A single glutamate on a target helix draws much of this nanobody's attention: the second binding loop, CDR2, gathers around it with hydrogen bonds. The target is a DNA-binding protein from Gammaproteobacteria, and the binder is a VHH. Every structure and every outcome described here is computed, not measured.

Target sequence: MMKKQRSNLKRDIRLKSMTPEELASHLNVSERTLAKWRSIGHPNIPYMKVGRCVRYNISDLEDYLAKHTINNVEV

Starting binder sequence: DVQLVESGGGLVQAGGSLRLSCAASGFYAIFDISYWGRQAPGKGREWVSGITQSGSYIAYASSVKGRFTISRDNAKNTLYLQMNNLKPEDTALYYCVKKRLLPPGQRIPGEPDAYWGQGTQVTVSS

In silico complex, binder last:
């Protein structure tokens, strides 16, 4: 049970996150720009490290982007 | 070309219900906010409710909370607004809006900040 739960968690992270390359494509920015943002901490886009790899959790990213947008949308 | 087409409006008596739909075509984003606005005759526009692509963030204006429910069907690229216990003050032109969620200060060249539907009329009689 515990081993299966941990394996499912790793699979969930992979399925529910994206690489810097994937995110750069969706946001129309370069991977270099994403790396700069991670280094400077502004904008403070949430990310995680899985081993040596950077991953962006889709739900965390959506929440971050929504919070910076939803209260300022034009009506 | 992006098109948003609202439907489901009409005339209903107070206390009644309506379900609005907004069918989108040509708009595809992993990170978006879709929302309903409304404008009553002779009044300013009011934000009603919004939902993110995955549904992880949902918000309502205080005037409709508990009576309206926003939802979406991403397979059909369609946004919904279930309106229950309608009141005469809910009478308005209801329109949907779709906007890409981007980091602060970022834009996609050649695209507008948001895409707008033409709206569907909801009239609630006493």
């Amino acid at each position: 049970m515990m081993k299966k739960q941990r394996s499912n968690l790793k699979r969930d992270i992979r399925l529910k996150s994206m690489t810097p390359e994937e995110l750069a494509s969706h946001l129309n920015v370069s991977e270099r720009t994403l790396a700069k943002w991670r280094s400077i901490g502004h904008p403070n886009i949430p990310y995680m490290k899985v081993g040596r790899c950077v991953r962006y959790n889709i739900s965390d990213l959506e929440d971050y982007l929504a919070k910076h947008t939803i209260n300022n949308v034009e009506v | 070309d992006v098109q948003l087409v609202e439907s489901g409006g009409g005339l209903v008596q107070a206390g009644g219900s309506l379900r609005l739909s907004c069918a989108a075509s040509g708009f595809y984003a992993i990170f978006d906010i879709s929302y309903w606005g409304r404008q009553a005759p002779g009044k300013g526009r009011e934000w009603v409710s919004g939902i993110t692509q995955s549904g992880s963030y949902i918000a309502y204006a205080s005037s409709v909370k508990g009576r309206f429910t926003i939802s979406r069907d991403n397979a059909k690229n369609t946004l919904y607004l279930q309106m229950n216990n309608l009141k005469p003050e809910d009478t308005a032109l209801y329109y949907c809006v779709k906007k890409r969620l981007l980091p602060p200060g970022q834009r996609i060249p050649g695209e507008p900040d948001a895409y707008w539907g033409q709206g569907t009329q909801v009239t609630v009689s006493s």

Numbers simply count along each chain, so they don't follow an antibody numbering scheme.

That glutamate is the target's E62. In the starting model, the binder's T52, Q53, S54 and S56 all hydrogen-bond to it. Nearby, F31 in CDR1 and P103 in CDR3 pack into greasy parts of the target around L65, while Y35, R45, Y95 and W116 meet its tail at V73, E74 and V75. Each candidate below edits the working design, which is the best version so far.

## Candidate 1: S54L + S56Y + Y57F

What happens when three neighbors in CDR2 change together, two serines becoming leucine and tyrosine, and a tyrosine becoming phenylalanine?

Result: The predicted effect is positive, and all three edits are carried forward. S54 used both backbone and side chain to hydrogen-bond E62; L54 keeps the backbone bond and packs on E62 instead. S56 bonded to E62 and D63, whereas Y56 packs on S59 and E62 and adds a backbone bond to E62. F57 keeps A66 and I70 and gains K4 and K67. The added packing surface probably helps, but the trial can't say which edit matters most.

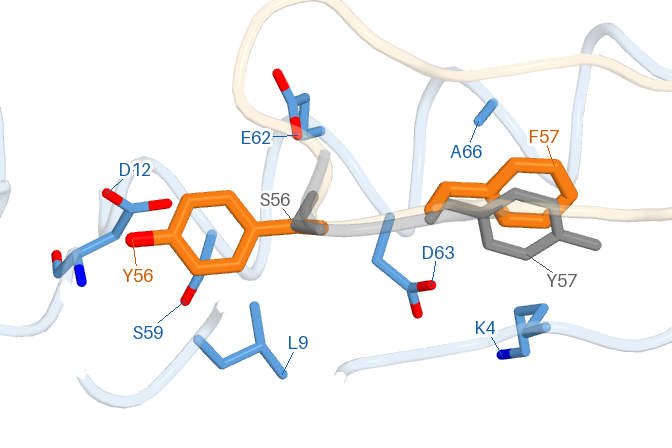
S56Y and Y57F near the target's S59, E62 and A66, with old side chains in gray, new ones in orange and target residues in blue. These views use one predicted model apiece and draw its polar contacts as dashes; the text follows the consensus of the predictions, so the two can differ.

## Candidate 2: G55Y + Y56K

Can the same loop take a tyrosine at G55 and a lysine at Y56?

Result: The modelled interface deteriorates, so the working design stays as it was. K56 hydrogen-bonds to S59 and packs on D63, but the contacts Y56 made with E62 are gone. Y55 only grazes E62, much as G55 did. A likely reading is that lysine's charge doesn't replace the tyrosine's broad packing, though the two edits aren't separated.

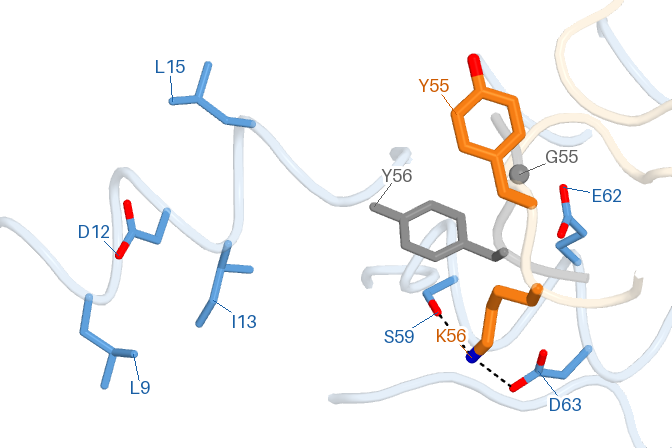
G55Y and Y56K beside the target's S59, E62 and D63.

## Candidate 3: Y35R

In CDR1, what if Y35 becomes arginine, a positive side chain facing the target's tail?

Result: This edit is expected to hurt badly, and it is not kept. Y35 packs on V73 and its side chain hydrogen-bonds to the backbone of E74. R35 does neither, and merely brushes E74. Elsewhere, R45 loses its bond to the backbone of V75. Opposite charge near E74 apparently can't make up for the lost aromatic packing.

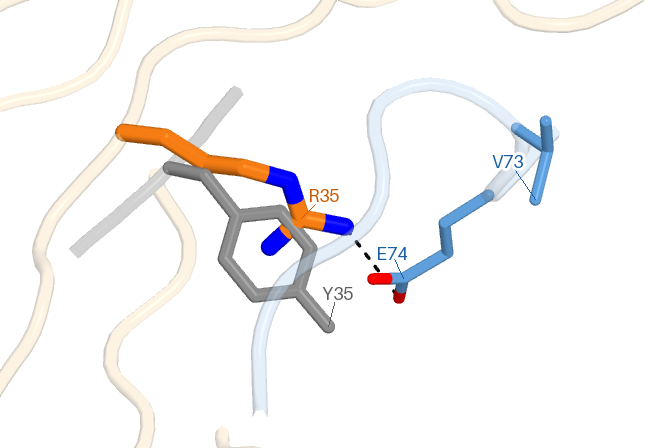
Y35R at the target's V73 and E74.

## Candidate 4: F31Y + A59I + L101F

Would three bulkier or more polar choices suit, with tyrosine at F31 in CDR1, isoleucine at A59 in CDR2 and phenylalanine at L101 in CDR3?

Result: The predicted effect is strongly negative, and the working design stands. In it, F31 packs on M18, L23, H26, L61 and L65, and L101 on L65, A66 and T69, while A59 has only slight contact with M2 and K3. The model finds no trustworthy arrangement for the edited binder, so there are no new contacts to compare and no way to single out a culprit.

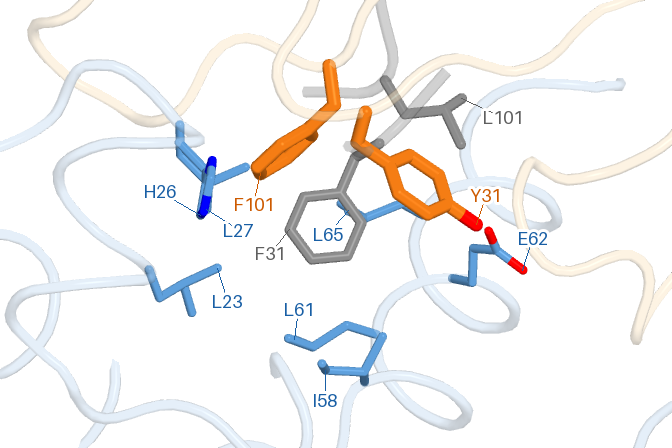
F31Y and L101F placed in the earlier pose, near the target's L23, H26, L61 and L65.

## Candidate 5: F31M + T52Q + A59G

What about a flexible, greasy methionine at F31, joined by glutamine at T52 and glycine at A59, both in CDR2?

Result: The modelled interface deteriorates sharply, and none of the edits is adopted. Again the binder has no reliable placement. What was at stake is clear: F31's greasy pocket, and T52's hydrogen bond to and packing on E62. Which loss weighs most remains open.

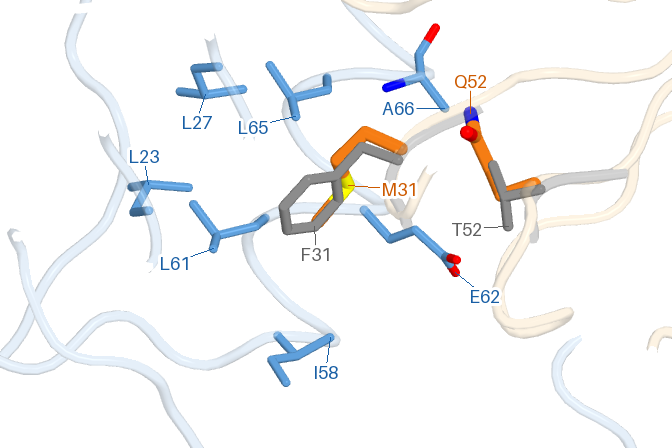
F31M and T52Q placed in the earlier pose, near the target's L23, L61, E62 and L65.

## Candidate 6: I30L

Does it matter if I30 in CDR1 becomes leucine, a side chain of the same size and greasiness but a different shape?

Result: It is expected to help, and L30 joins the working design. Yet both residues pack on the target's H26, so the listed contacts don't explain the gain.

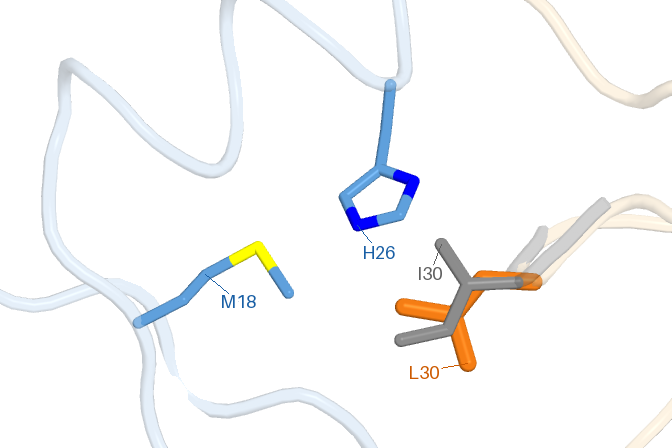
I30L beside the target's H26 and M18.

## Candidate 7: L54S + L102I

Can L54 in CDR2 return to serine while L102 in CDR3 becomes isoleucine?

Result: A large negative effect is predicted, and the working design is unchanged. S54 regains a side-chain hydrogen bond to E62 but gives up leucine's packing there. I102 loses L27 and only skims L65 and T69. Y56 also loses S59 and its backbone bond to E62. The extra polar bond seems too little to offset the lost packing, but the pair can't be untangled.

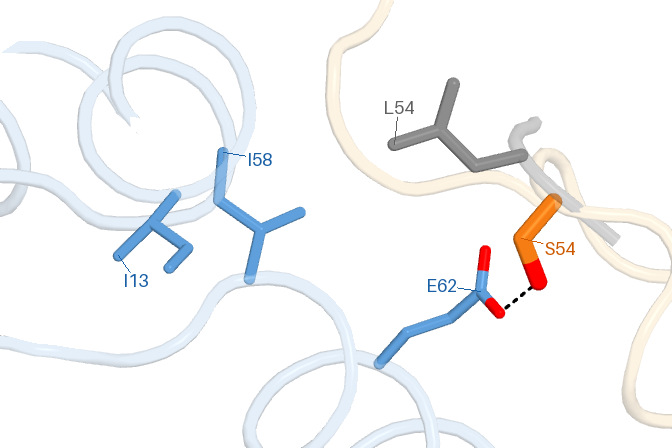
L54S near the target's E62, I13 and I58.

## Candidate 8: G55N + P103L + R107E

Is P103 in CDR3 replaceable by leucine, with asparagine at G55 and glutamate at R107?

Result: The modelled interface is much worse, so these edits are dropped. L103 still packs on L27, W37 and I45 but loses L65, and nearby Q106 loses V29 and W37. Positions 55 and 107 have only faint contact with E62 and N28, before and after. Greasiness alone may not be enough at 103, though the combination leaves room for doubt.

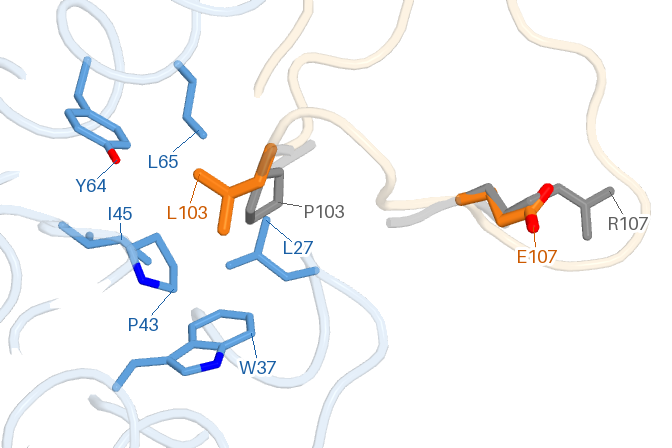
P103L and R107E by the target's L27, W37, I45 and L65.

## Candidate 9: D32S + S34T

What do two CDR1 edits do, D32 to serine and S34 to threonine, at positions with no steady target contact?

Result: The predicted effect is positive, and both are carried forward. Neither position gains a steady contact; the only listed change is K99 packing on V73. The contacts explain little. Removing a negative charge may suit a site with several acidic residues, but that is an inference.

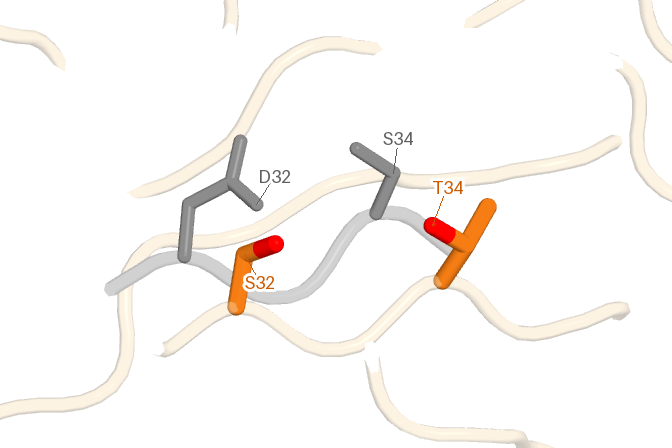
D32S and S34T, with no target residue close enough to be drawn.

## Candidate 10: G55L

Tested alone, does leucine suit G55 in CDR2?

Result: It is expected to hurt, and G55 stays. The backbone hydrogen bond to E62 survives the edit, while the new side chain adds no listed contact. A greasy group without a greasy partner is a plausible cost.

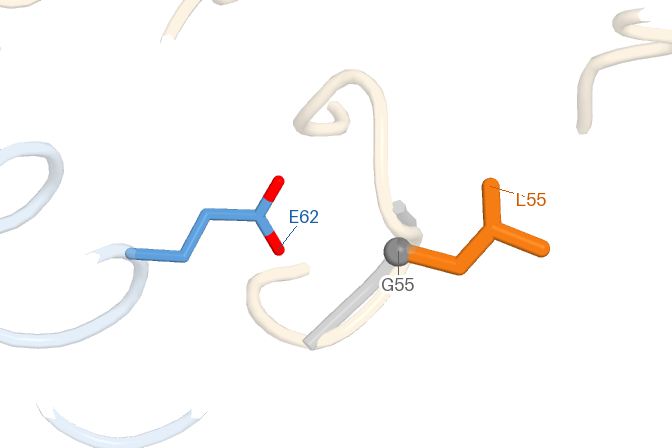
G55L at the target's E62.

## Candidate 11: F31D

What if F31 alone becomes aspartate, small and negatively charged?

Result: The modelled interface collapses, a large negative effect, and F31 is retained. F31 packs on M18, L23, H26, L61, E62 and L65; with D31 the model offers no dependable pose. A negative charge is likely a poor match for a mostly greasy pocket that also borders E62.

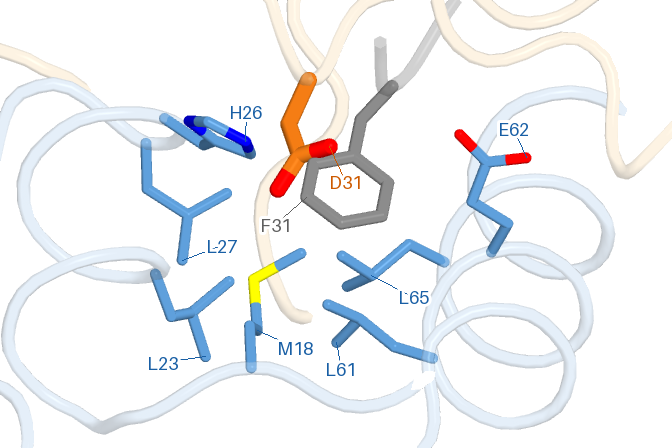
F31D among the target's M18, L23, L61, E62 and L65.

## Candidate 12: L54K

Could L54 in CDR2 be lysine instead?

Result: The predicted effect is neutral, and the working design keeps leucine. K54 loses I13 but still packs on E62 and keeps the backbone bond to it. Opposite charge beside E62 may balance the lost greasy contact.

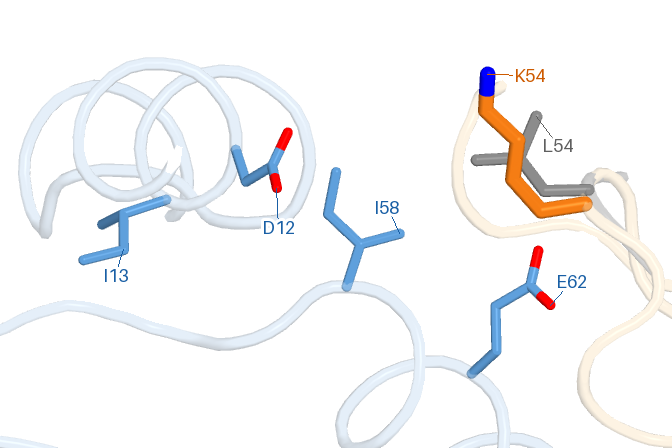
L54K near the target's I13 and E62.

## Candidate 13: Y28R + L101V + R107Y

How do arginine at Y28 in CDR1, and valine at L101 and tyrosine at R107 in CDR3, fare together?

Result: The modelled interface deteriorates, and the trio is set aside. Y28 packs on Q5 and L9 and hydrogen-bonds to D12; R28 has no steady contact. V101 keeps L65, A66 and T69, and position 107 still just grazes N28. The lost contacts point to Y28, without proving it.

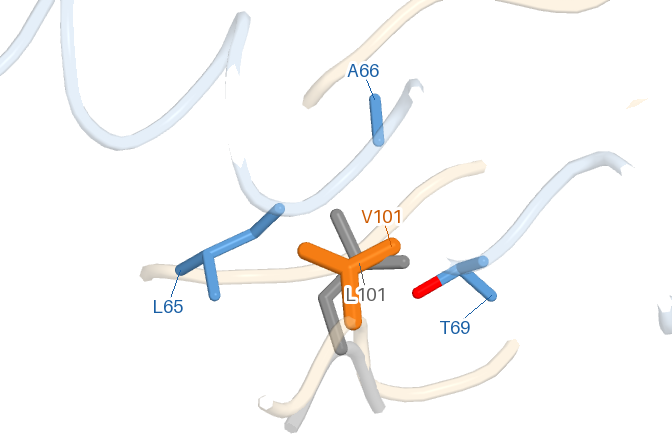
L101V at the target's L65, A66 and T69.

## Candidate 14: L54H + Y56I + P103D

Can histidine replace L54, isoleucine replace Y56 and aspartate replace P103?

Result: These edits are expected to hurt severely, and none is kept. H54 keeps its contacts and adds a side-chain bond to E62. I56, however, trades S59 and E62 for a backbone bond to D63, and D103 leaves L27, W37, I45 and L65 entirely. The whole pose shifts. A charged residue probably suits that greasy groove poorly, but blame can't be divided.

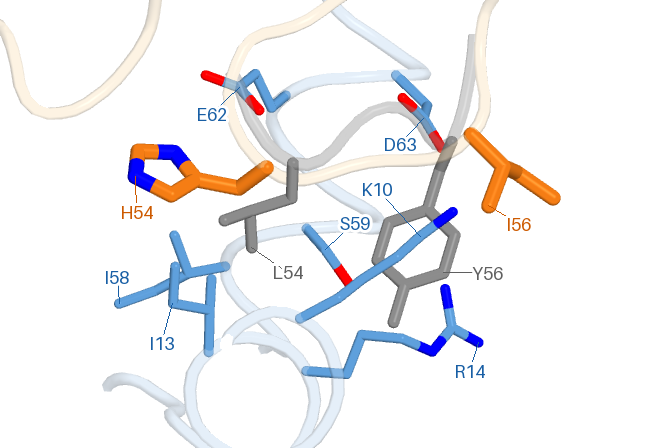
L54H and Y56I around the target's I13, S59, E62 and D63.

## Candidate 15: Y56W + I108F

Does a larger aromatic at Y56, with phenylalanine at I108 in CDR3, change anything?

Result: No meaningful change is predicted, so the working design remains. W56 repeats every contact of Y56. F108 adds H26 and L27 to I108's packing on N28, yet this brings no predicted gain, and the contacts don't say why.

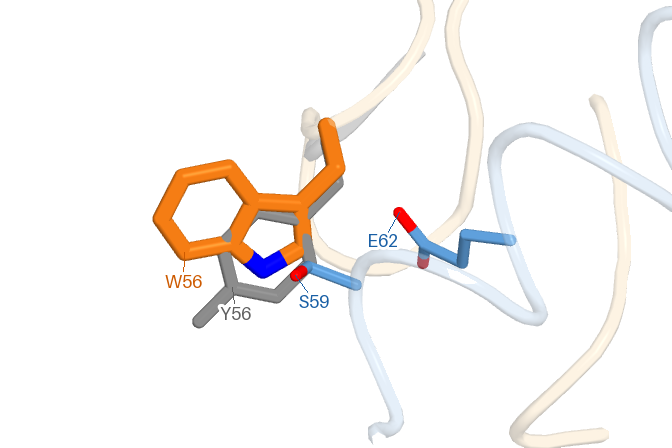
Y56W at the target's S59 and E62.

## Candidate 16: F57Y + P103V + P104E

Would tyrosine at F57 in CDR2 work alongside valine at P103 and glutamate at P104 in CDR3?

Result: The predicted effect is negative, and the edits are not adopted. Y57 keeps D63, A66 and K67 and adds I70. V103 keeps W37 and touches P43, but loses L27, I45 and L65. E104 has no steady contact. The weakened packing at 103 is the likelier problem, though not an isolated one.

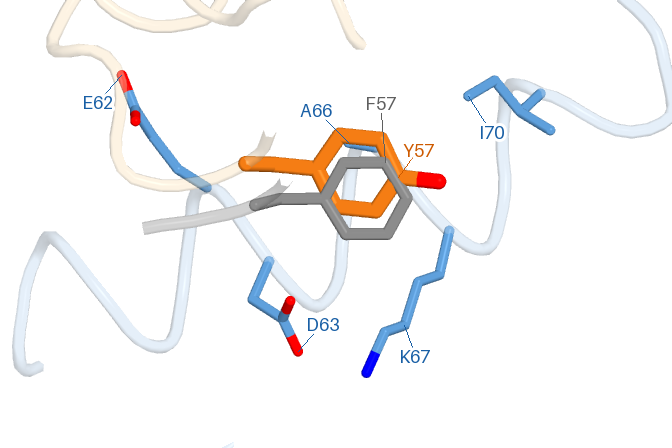
F57Y near the target's D63, A66, K67 and I70.

## The best design

The overall best is the working design after candidate 9, carrying I30L, D32S, S34T, S54L, S56Y and Y57F. It is predicted to be far better than the start.

Final binder sequence: DVQLVESGGGLVQAGGSLRLSCAASGFYALFSITYWGRQAPGKGREWVSGITQLGYFIAYASSVKGRFTISRDNAKNTLYLQMNNLKPEDTALYYCVKKRLLPPGQRIPGEPDAYWGQGTQVTVSS

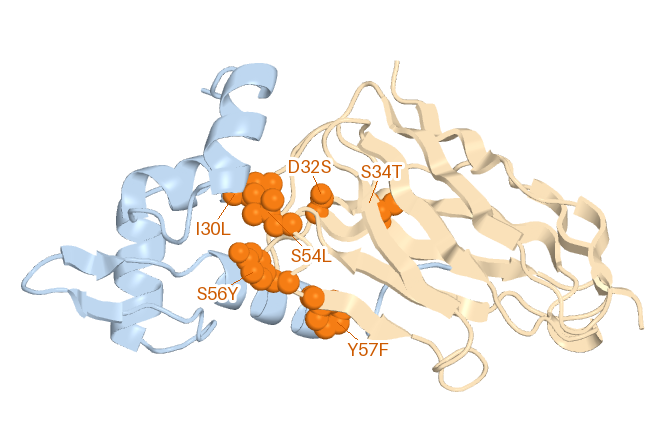
The whole final complex, with the target in pale blue, the binder in pale orange and the changed side chains as orange spheres.

## What this target wants from a binder

The predictions favor a large aromatic at position 31, reaching into the pocket formed by M18, L23, H26, L61 and L65. Aspartate fails there on its own; tyrosine and methionine fail only in company. Y35 should stay aromatic to hold the tail at V73 and E74, since arginine alone is strongly disfavored.

Around E62, the predictions favor keeping the hydrogen bonds of T52 and Q53, with leucine or lysine at 54 and glycine at 55. Position 56 seems to want an aromatic: tyrosine and tryptophan hold the same contacts, while lysine and isoleucine appear only in losing combinations. At 57, phenylalanine is in the best design, but tyrosine hasn't been judged alone.

In CDR3, P103 belongs against L27, W37, I45 and L65. Leucine, valine and aspartate all lose there, always alongside other edits, so proline is the safer choice rather than a proven need. Leucine at 30 is favored over isoleucine, for reasons the contacts don't show. Above all, avoid putting charge into the greasy pockets, or giving up broad packing for one extra polar bond.